User: An asparagine, with valines and a serine close by, marks the site on my target, the PIN family toxin component of a toxin-antitoxin system from a Chloroflexota bacterium.

Target: MKAVLDTNVLVSAFLRDKGKSAQILSQNSRFELLICEEIVAELTDVLNRPGIRRKETYLEHRVHEYLERLRASGTWVTIAEIENLIPHDPPDNTVLACAVEGGAKYLVSGNKHLLDLKQHRRVKIVTPAQFLEILKST

Starting 71-residue minibinder: QFDDEDDLEDFIISLLIQSGDDELFLEALEAMEDGRGGREYRQLYDYLEEELEGDSDRRRYRRRRRRRRRQ

Structure prediction before any mutation:
């Protein structure tokens, strides 16, 4: 099945190697990861924030390697239109657009406001723990 | 309903990303490395949620009004 991982999930997977999000990426062979330039750009911006770079002394090499791995393993989506569903949070609209345009069944996120939507069109919005259960059941 | 305890780590990271507060992010990551209990993560999450909603007087006023209207 096809899934989009929200930026916060991708950040968590990088920073918390034993966390739920990291477990999802370790099982990338069990689903088709959808990515777009907008998510990769946001991920790159977050991972380059001074506070995060301070935590990881040699982060530049590891961030580059992580992004290259994601680019190689993911199926690319080009976003044509972005619905203004969440006017106060434009990045959420972009992630939803990636999921809709890519034909994702799931959008995986740690953003509780996005999770409160539960579903948009055919896209079900689930937590990392919920998605791990879905992978185990599939 | 999803189980908040299983996802607290990712909920915390989501809030920290939204905040843009680099010092808070570093502090929270250090706290998460020291503790792995659901209670500790719940306390951290609750603290972050309150801290980020109370950034300014104007934002604090609007957030309190929105909380009451969520009922």
């Amino acid at each position: 099945m096809k899934a989009v991982l929200d930026t916060n999930v991708l950040v968590s997977a990088f920073l918390r190697d034993k966390g739920k999000s990291a477990q999802i990426l370790s099982q990338n062979s069990r689903f088709e990861l959808l990515i777009c330039e907008e998510i990769v750009a946001e991920l790159t911006d977050v991972l380059n924030r001074p506070g995060i770079r301070r935590k990881e002394t040699y982060l530049e090499h590891r961030v580059h390697e992580y992004l290259e791995r994601l680019r190689a393993s993911g199926t690319w989506v080009t976003i044509a239109e972005i619905e203004n569903l969440i006017p106060h949070d434009p990045p959420d609209n972009t992630v939803l657009a990636c999921a809709v345009e890519g034909g994702a069944k799931y959008l995986v996120s740690g953003n509780k406001h996005l999770l409160d939507l539960k579903q948009h069109r055919r896209v079900k919005i689930v937590t990392p723990a919920q998605f791990l259960e879905i992978l185990k059941s599939t | 309903q999803f189980d908040d305890e299983d996802d607290l780590e990712d909920f915390i990271i989501s809030l920290l990303i939204q905040s843009g507060d680099d010092e808070l992010f570093l502090e929270a990551l250090e706290a998460m490395e020291d503790g792995r209990g659901g209670r500790e993560y719940r306390q951290l999450y609750d603290y972050l949620e309150e801290e980020l909603e109370g950034d300014s007087d104007r934002r604090r006023y609007r957030r309190r009004r929105r909380r009451r209207r969520r009922q």

How are changes to the binder judged?

Advisor: Each effect is inferred from a modelled interface, so structures and outcomes are computed, not measured. Every variant is built on and compared with the working design, the best so far. Changed residues are the binder's, and the partners they touch are the target's.

User: What about Q18T, D22N and L29V? Q18 grazes target N111, D22 rests against G51, and L29 against L15.

Advisor: This variant is predicted to bind far worse. No reliable placement emerges, so contacts cannot explain why.

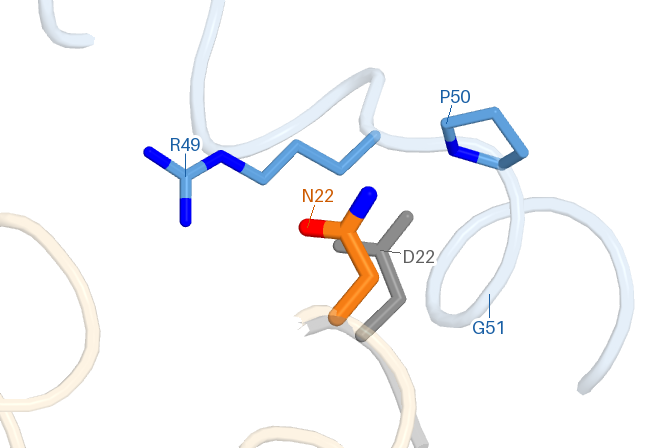
D22N is shown near target R49, P50 and G51, with the old side chain gray, the new orange and target residues blue. In every panel, a dashed line is a polar contact in that particular model; the discussion ignores those that don't recur across predictions.

User: And D4Q, D7I and I13T? D4 has no steady partner, D7 hydrogen-bonds to target T127 and the A129 backbone, and I13 touches S12.

Advisor: They are predicted to weaken binding. I7 holds nothing steadily, T13 only brushes S12, and binder D10 loses its hydrogen bonds to target S12 and S21. Removing D7's carboxylate may unsettle the binder's first helix.

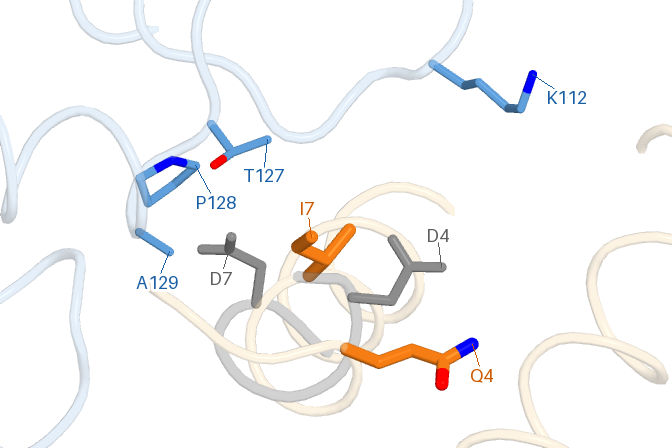
D7I and D4Q appear with target K112, T127 and A129.

User: How about F2E, D6E and D7Y? F2 lies against target K112, D6 grazes K20 and A129, and D7 bonds to T127 and A129.

Advisor: The result is a much poorer predicted binder. E6 gains a salt bridge to K20, but E2 loses contact, Y7 merely leans on A129, and binder D10 again loses both serines. One charge pair apparently cannot replace those hydrogen bonds.

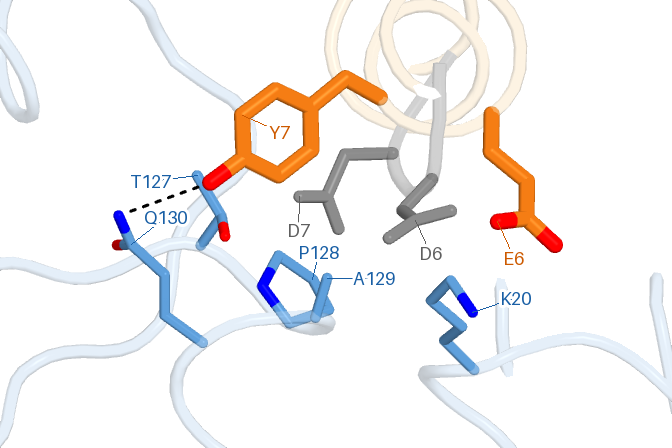
D7Y and D6E are drawn with target K20, T127 and A129.

User: What of S14D, L29M and Y41L? S14 sits against target N8 and G110, L29 meets L15, and Y41 skims R16.

Advisor: This is expected to be a weaker binder. M29 adds R16, and L41 has no steady partner. D14 hydrogen-bonds to N8 but approaches the target's D6, so repulsion is a plausible cause.

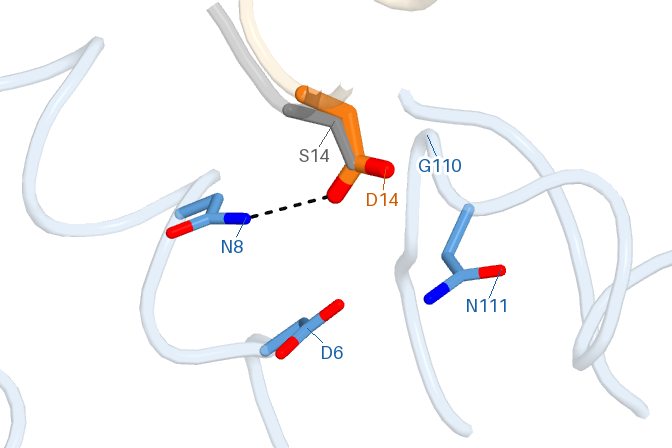
S14D is shown among target D6, N8, G110 and N111.

User: And F2L, F11Y and Q18N? F2 touches target K112, F11 covers G110, L115 and T127, and Q18 grazes N111.

Advisor: Together they are predicted to destabilize the complex. N18 bonds to N8, but L2 disengages and Y11 loses T127. Binder D7 and D10 give up bonds to A129 and S12 respectively, which may outweigh the gain.

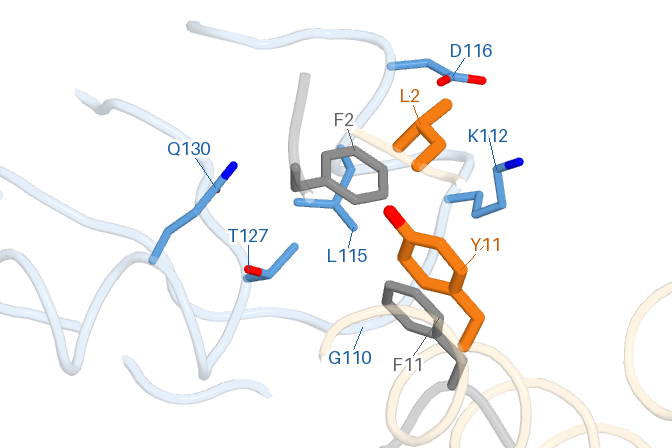
F11Y and F2L appear with target G110, K112, L115 and T127.

User: What about F2Y, L26I and E30D? F2 meets target K112, while L26 contacts K55 and E30 just reaches it.

Advisor: Predicted binding is about the same. Y2 makes a backbone hydrogen bond with K112, I26 moves to G51, and D30 pairs with K55. These conservative changes seem to trade comparable contacts.

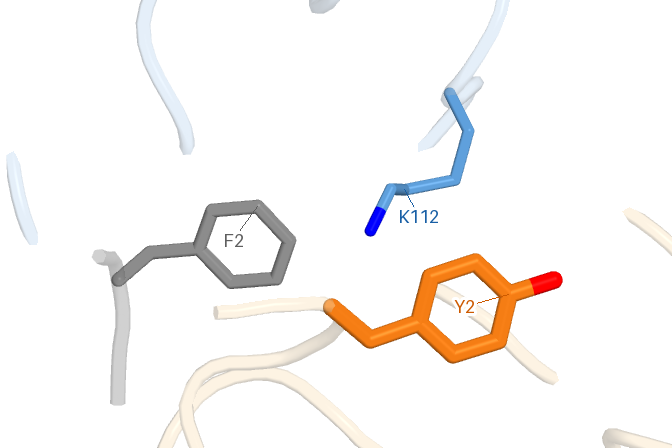
F2Y is shown beside target K112, with the old binder laid onto the new pose.

User: How do I13A, I17Q and Y45D fare? I13 touches target S12, and Y45 grazes K112. I17 nestles among N8, V11 and V46, its backbone bonding to R49.

Advisor: They are predicted to weaken binding greatly, leaving no dependable pose. Lost hydrophobic bulk on the first helix is a possible reason, though no change is isolated.

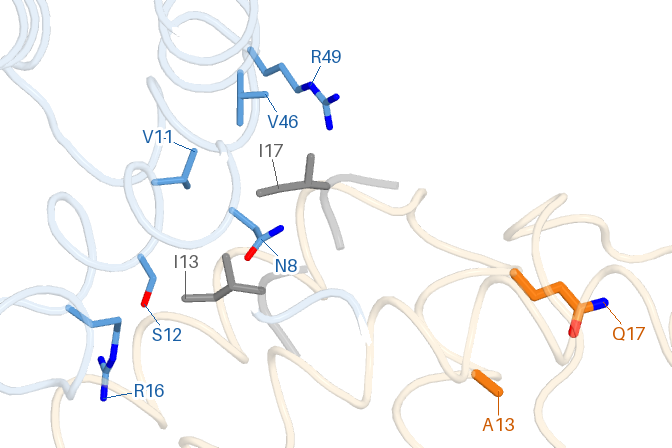
I17Q and I13A are laid onto the earlier design's pose near target N8, V11, S12 and V46.

User: And S14A, L26A and R63Y? S14 contacts target N8 and G110, L26 contacts K55, and R63 has no steady partner.

Advisor: This variant is predicted to bind better and becomes the working design. A14 keeps the same partners, A26 meets G51 and R54, and Y63 stays unengaged. Binder I13 also gains V11, and Y45 bonds to K112. Smaller side chains may let the helices settle closer.

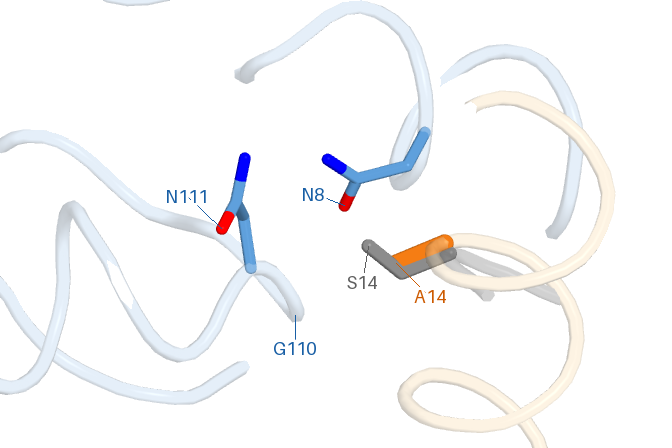
S14A is drawn with target N8, G110 and N111.

User: What about E9I, F11G and G38M? E9 forms a salt bridge with target R16, F11 covers G110, L115 and T127, and G38 makes no lasting contact.

Advisor: They are predicted to stabilize the complex, and all are carried forward. I9 lies against R16, G11 hardly reaches G110, and M38 stays free. Binder D4 now pairs with K20 and touches A129. Losing the ring may permit that adjustment, though the contacts explain the gain only partly.

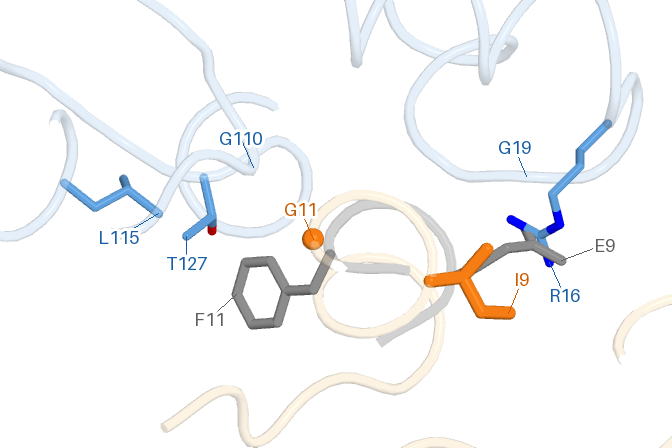
F11G and E9I appear with target R16, G110, L115 and T127.

User: And I13Q, A26N and Y45W? I13 now fits against target N8, V11 and S12, A26 touches G51, and Y45 skims K112.

Advisor: This is expected to be a far weaker binder. N26 keeps G51 and W45 rests on K112, but Q13 only brushes S12, L15 and R16. A polar amide probably suits the surface around V11 poorly.

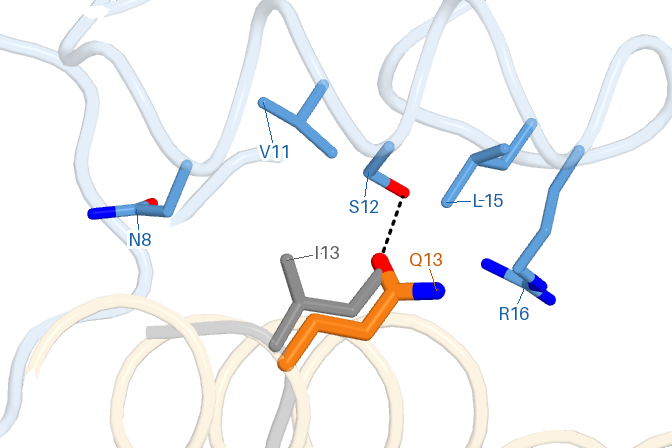
I13Q is shown near target N8, V11, S12, L15 and R16.

User: What of I13V, F25M and E49D? I13 has those same partners, F25 lies on target V46 and I52, and E49 grazes K112.

Advisor: Predicted binding is essentially unchanged, so the working design stays. V13 retains N8 and V11, M25 touches G51 and I52, and D49 still grazes K112. Keeping 13 and 25 hydrophobic seems sufficient here.

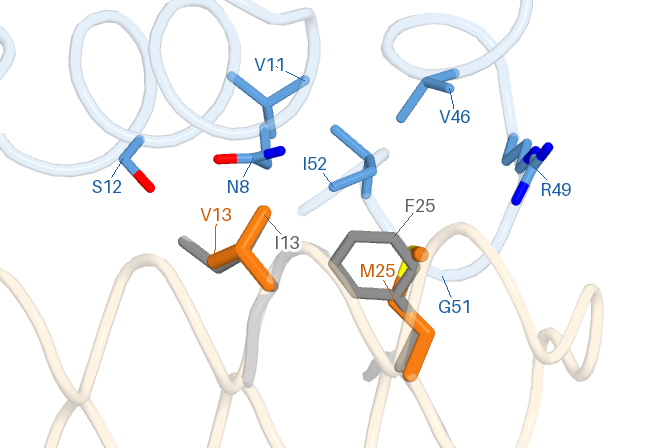
I13V and F25M are drawn with target N8, V11, V46 and I52.

User: How about D7E, L29A and E30D? D7 bonds to target T127 and the A129 backbone, L29 touches L15, and E30 pairs with K55.

Advisor: The variant is predicted to bind much worse. D30 keeps its salt bridge, A29 loses contact, and E7 holds T127 but not the backbone bond. Glutamate may be too long, although trimming position 29 could also matter.

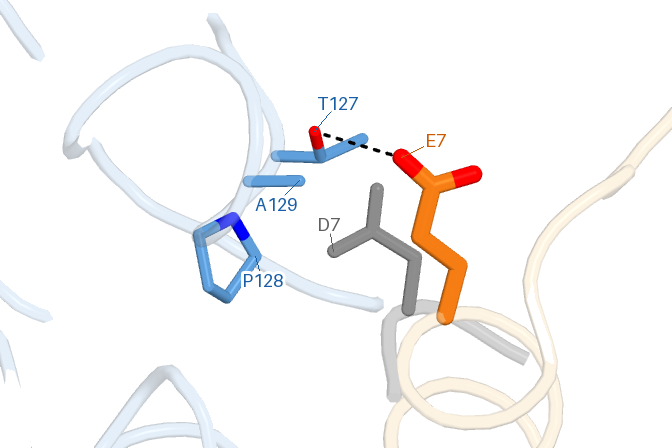
D7E appears beside target T127, P128 and A129.

User: And L29V, R36A and Y41L? L29 touches target L15, while the other two have no steady partners.

Advisor: This is a better predicted binder and becomes the working design. V29 only skims L15, A36 and L41 remain unengaged, and binder D10 regains P128. The contacts offer no clear explanation. L29V and Y41L each appeared in a poorer variant earlier, so a group's outcome need not apply to each member.

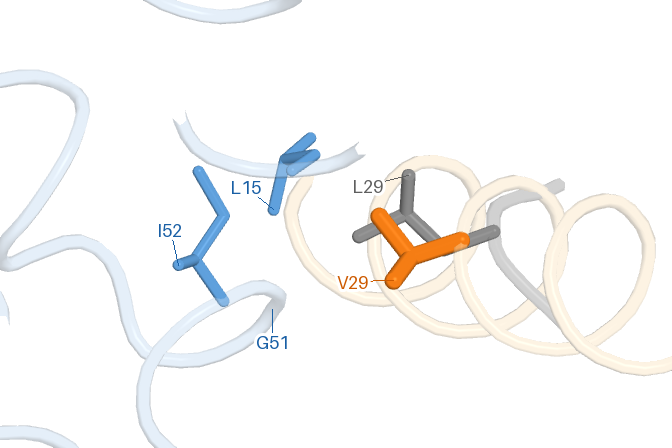
L29V is shown with target L15, G51 and I52.

User: What about Q1L, F2L and L16Q? Q1 grazes target K112, F2 now rests on L115, and L16 brushes R49.

Advisor: They are predicted to destabilize the complex severely. L1 takes over L115, L2 makes only glancing contacts, and Q16's backbone bonds to R49. Both variants containing F2L fare worse, hinting that the aromatic ring matters.

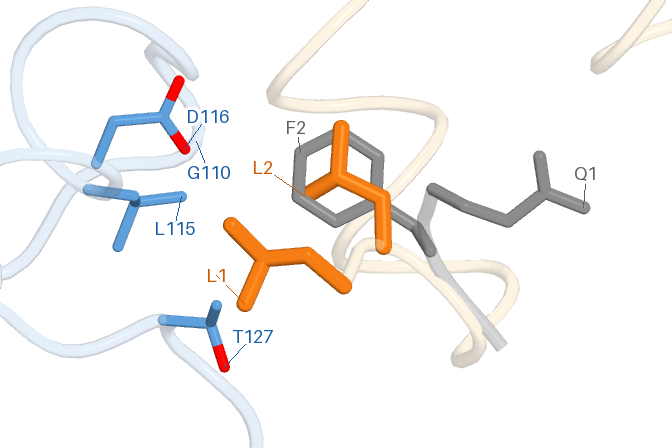
F2L and Q1L appear with target G110, L115 and T127.

User: And F2I, I13N and I17Q? F2 meets target L115, I13 meets N8, V11 and S12, and I17 contacts T7, N8, V46 and R49.

Advisor: A far weaker binder is expected, with no trustworthy placement. As in the earlier variant replacing both isoleucines, lost hydrophobic contact is the likely cause.

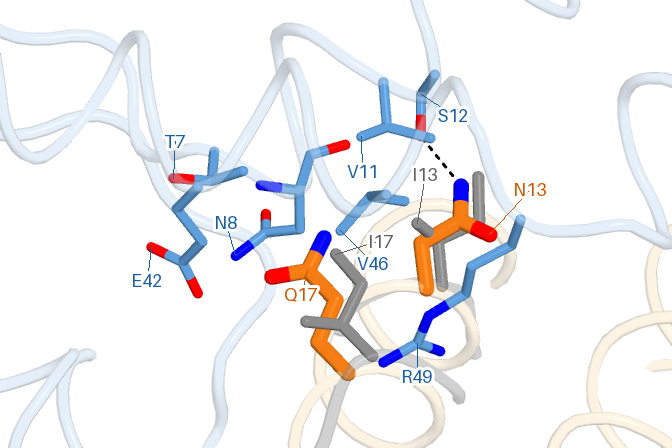
I17Q and I13N are laid onto the earlier design's pose near target T7, N8, V11 and V46.

User: What of D7V, D10M and L16V? D7 bonds to target T127 and A129, D10 to S12 and S21, and L16 skims R49.

Advisor: These are predicted to weaken binding sharply. The pose shifts, with V7 against G110 and T127, M10 among N8, V9, G110 and P128, and V16 unengaged. Nonpolar contacts apparently cannot substitute for the aspartates' hydrogen bonds.

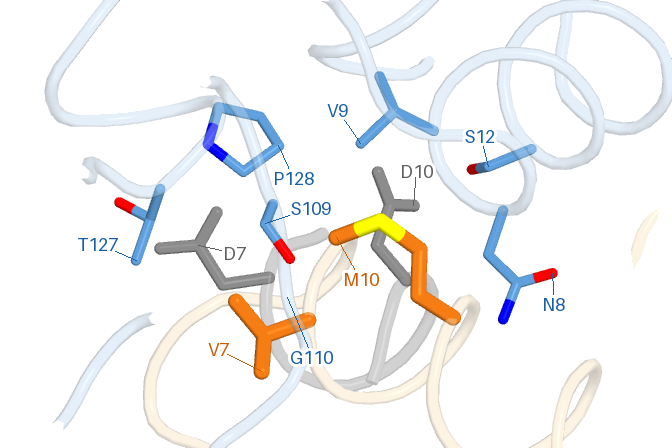
D10M and D7V are drawn with target N8, V9, S12, G110, T127 and P128.

User: How about D10N, I17V and V29A? D10 bonds to both target serines, I17 lies against T7, N8 and V46, and V29 grazes L15.

Advisor: This is a much poorer predicted binder. N10 keeps both bonds, V17 trades T7 and N8 for E42, and A29 just reaches G51. The lost charge or either smaller side chain could be responsible.

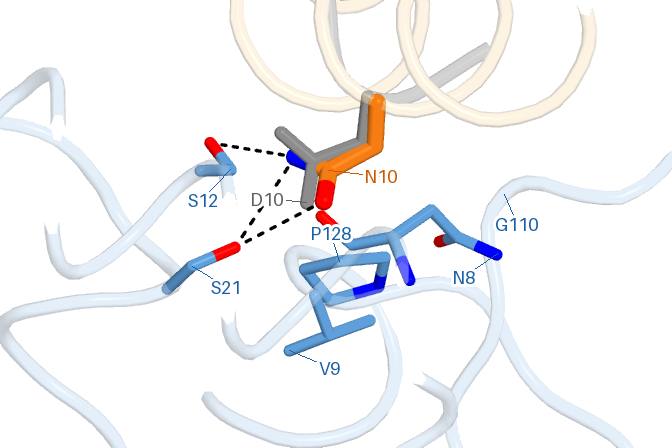
D10N is shown near target S12, S21 and P128.

User: And D4L, A14M and F25N? D4 pairs with target K20 and touches A129, A14 meets N8 and N111, and F25 covers V46 and I52.

Advisor: The variant is predicted to bind far worse. L4 loses the salt bridge, M14 keeps the same neighbors, and N25 bonds to R49 but leaves V46. Losing both a charge pair and hydrophobic cover probably outweighs the new bond.

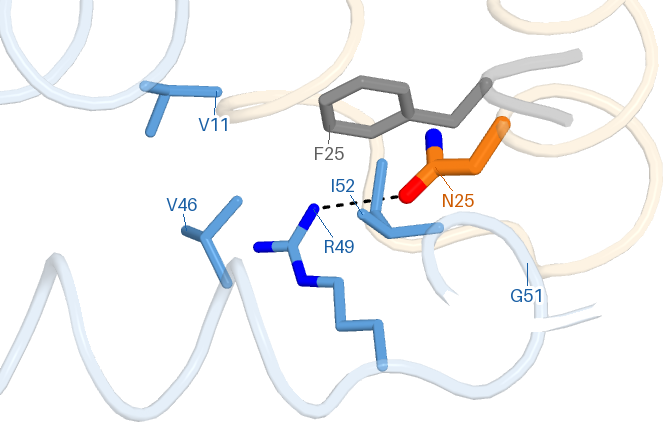
F25N appears with target V46, R49, G51 and I52.

User: Which design is best overall?

Advisor: The one carrying E9I, F11G, S14A, L26A, L29V, R36A, G38M, Y41L and R63Y. It is predicted to bind far better than the start, with a confidently modelled interface.

Its sequence: QFDDEDDLIDGIIALLIQSGDDELFAEAVEAMEDGAGMRELRQLYDYLEEELEGDSDRRRYRYRRRRRRRQ

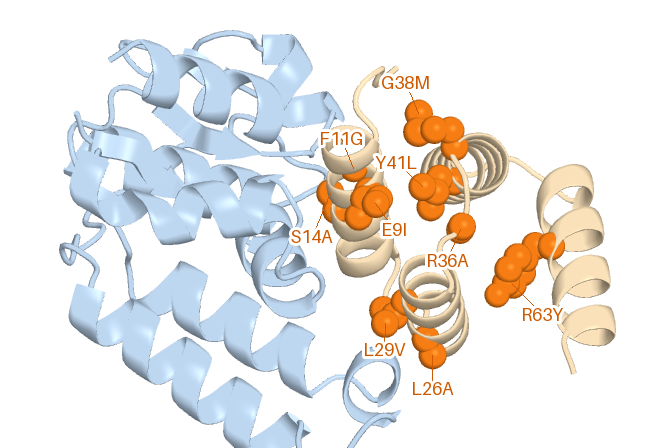
The whole final complex shows the target in pale blue, the binder in pale orange, and side chains differing from the start as orange spheres.

User: What does this target want from a binder?

Advisor: The predictions favor a first helix combining short acids with branched hydrophobic residues. Binder D7 bonds to target T127 and the A129 backbone, and D10 to S12 and S21. Binder I13 and I17 flank the site's asparagine, N8, and reach V11 and V46 respectively, with valine apparently tolerated at 13.

Around that core, they favor binder acids at 4 and 6 facing target K20, an aromatic residue at 2 near L115, and phenylalanine or methionine at 25 against I52. Small residues at 11, 14 and 26 accompany the gains, though changes made together cannot be credited singly.

They disfavor replacing either core aspartate, even conservatively, putting polar residues at 13, 17 or 25, shrinking 29 to alanine, and placing an acid at 14 beside the target's D6.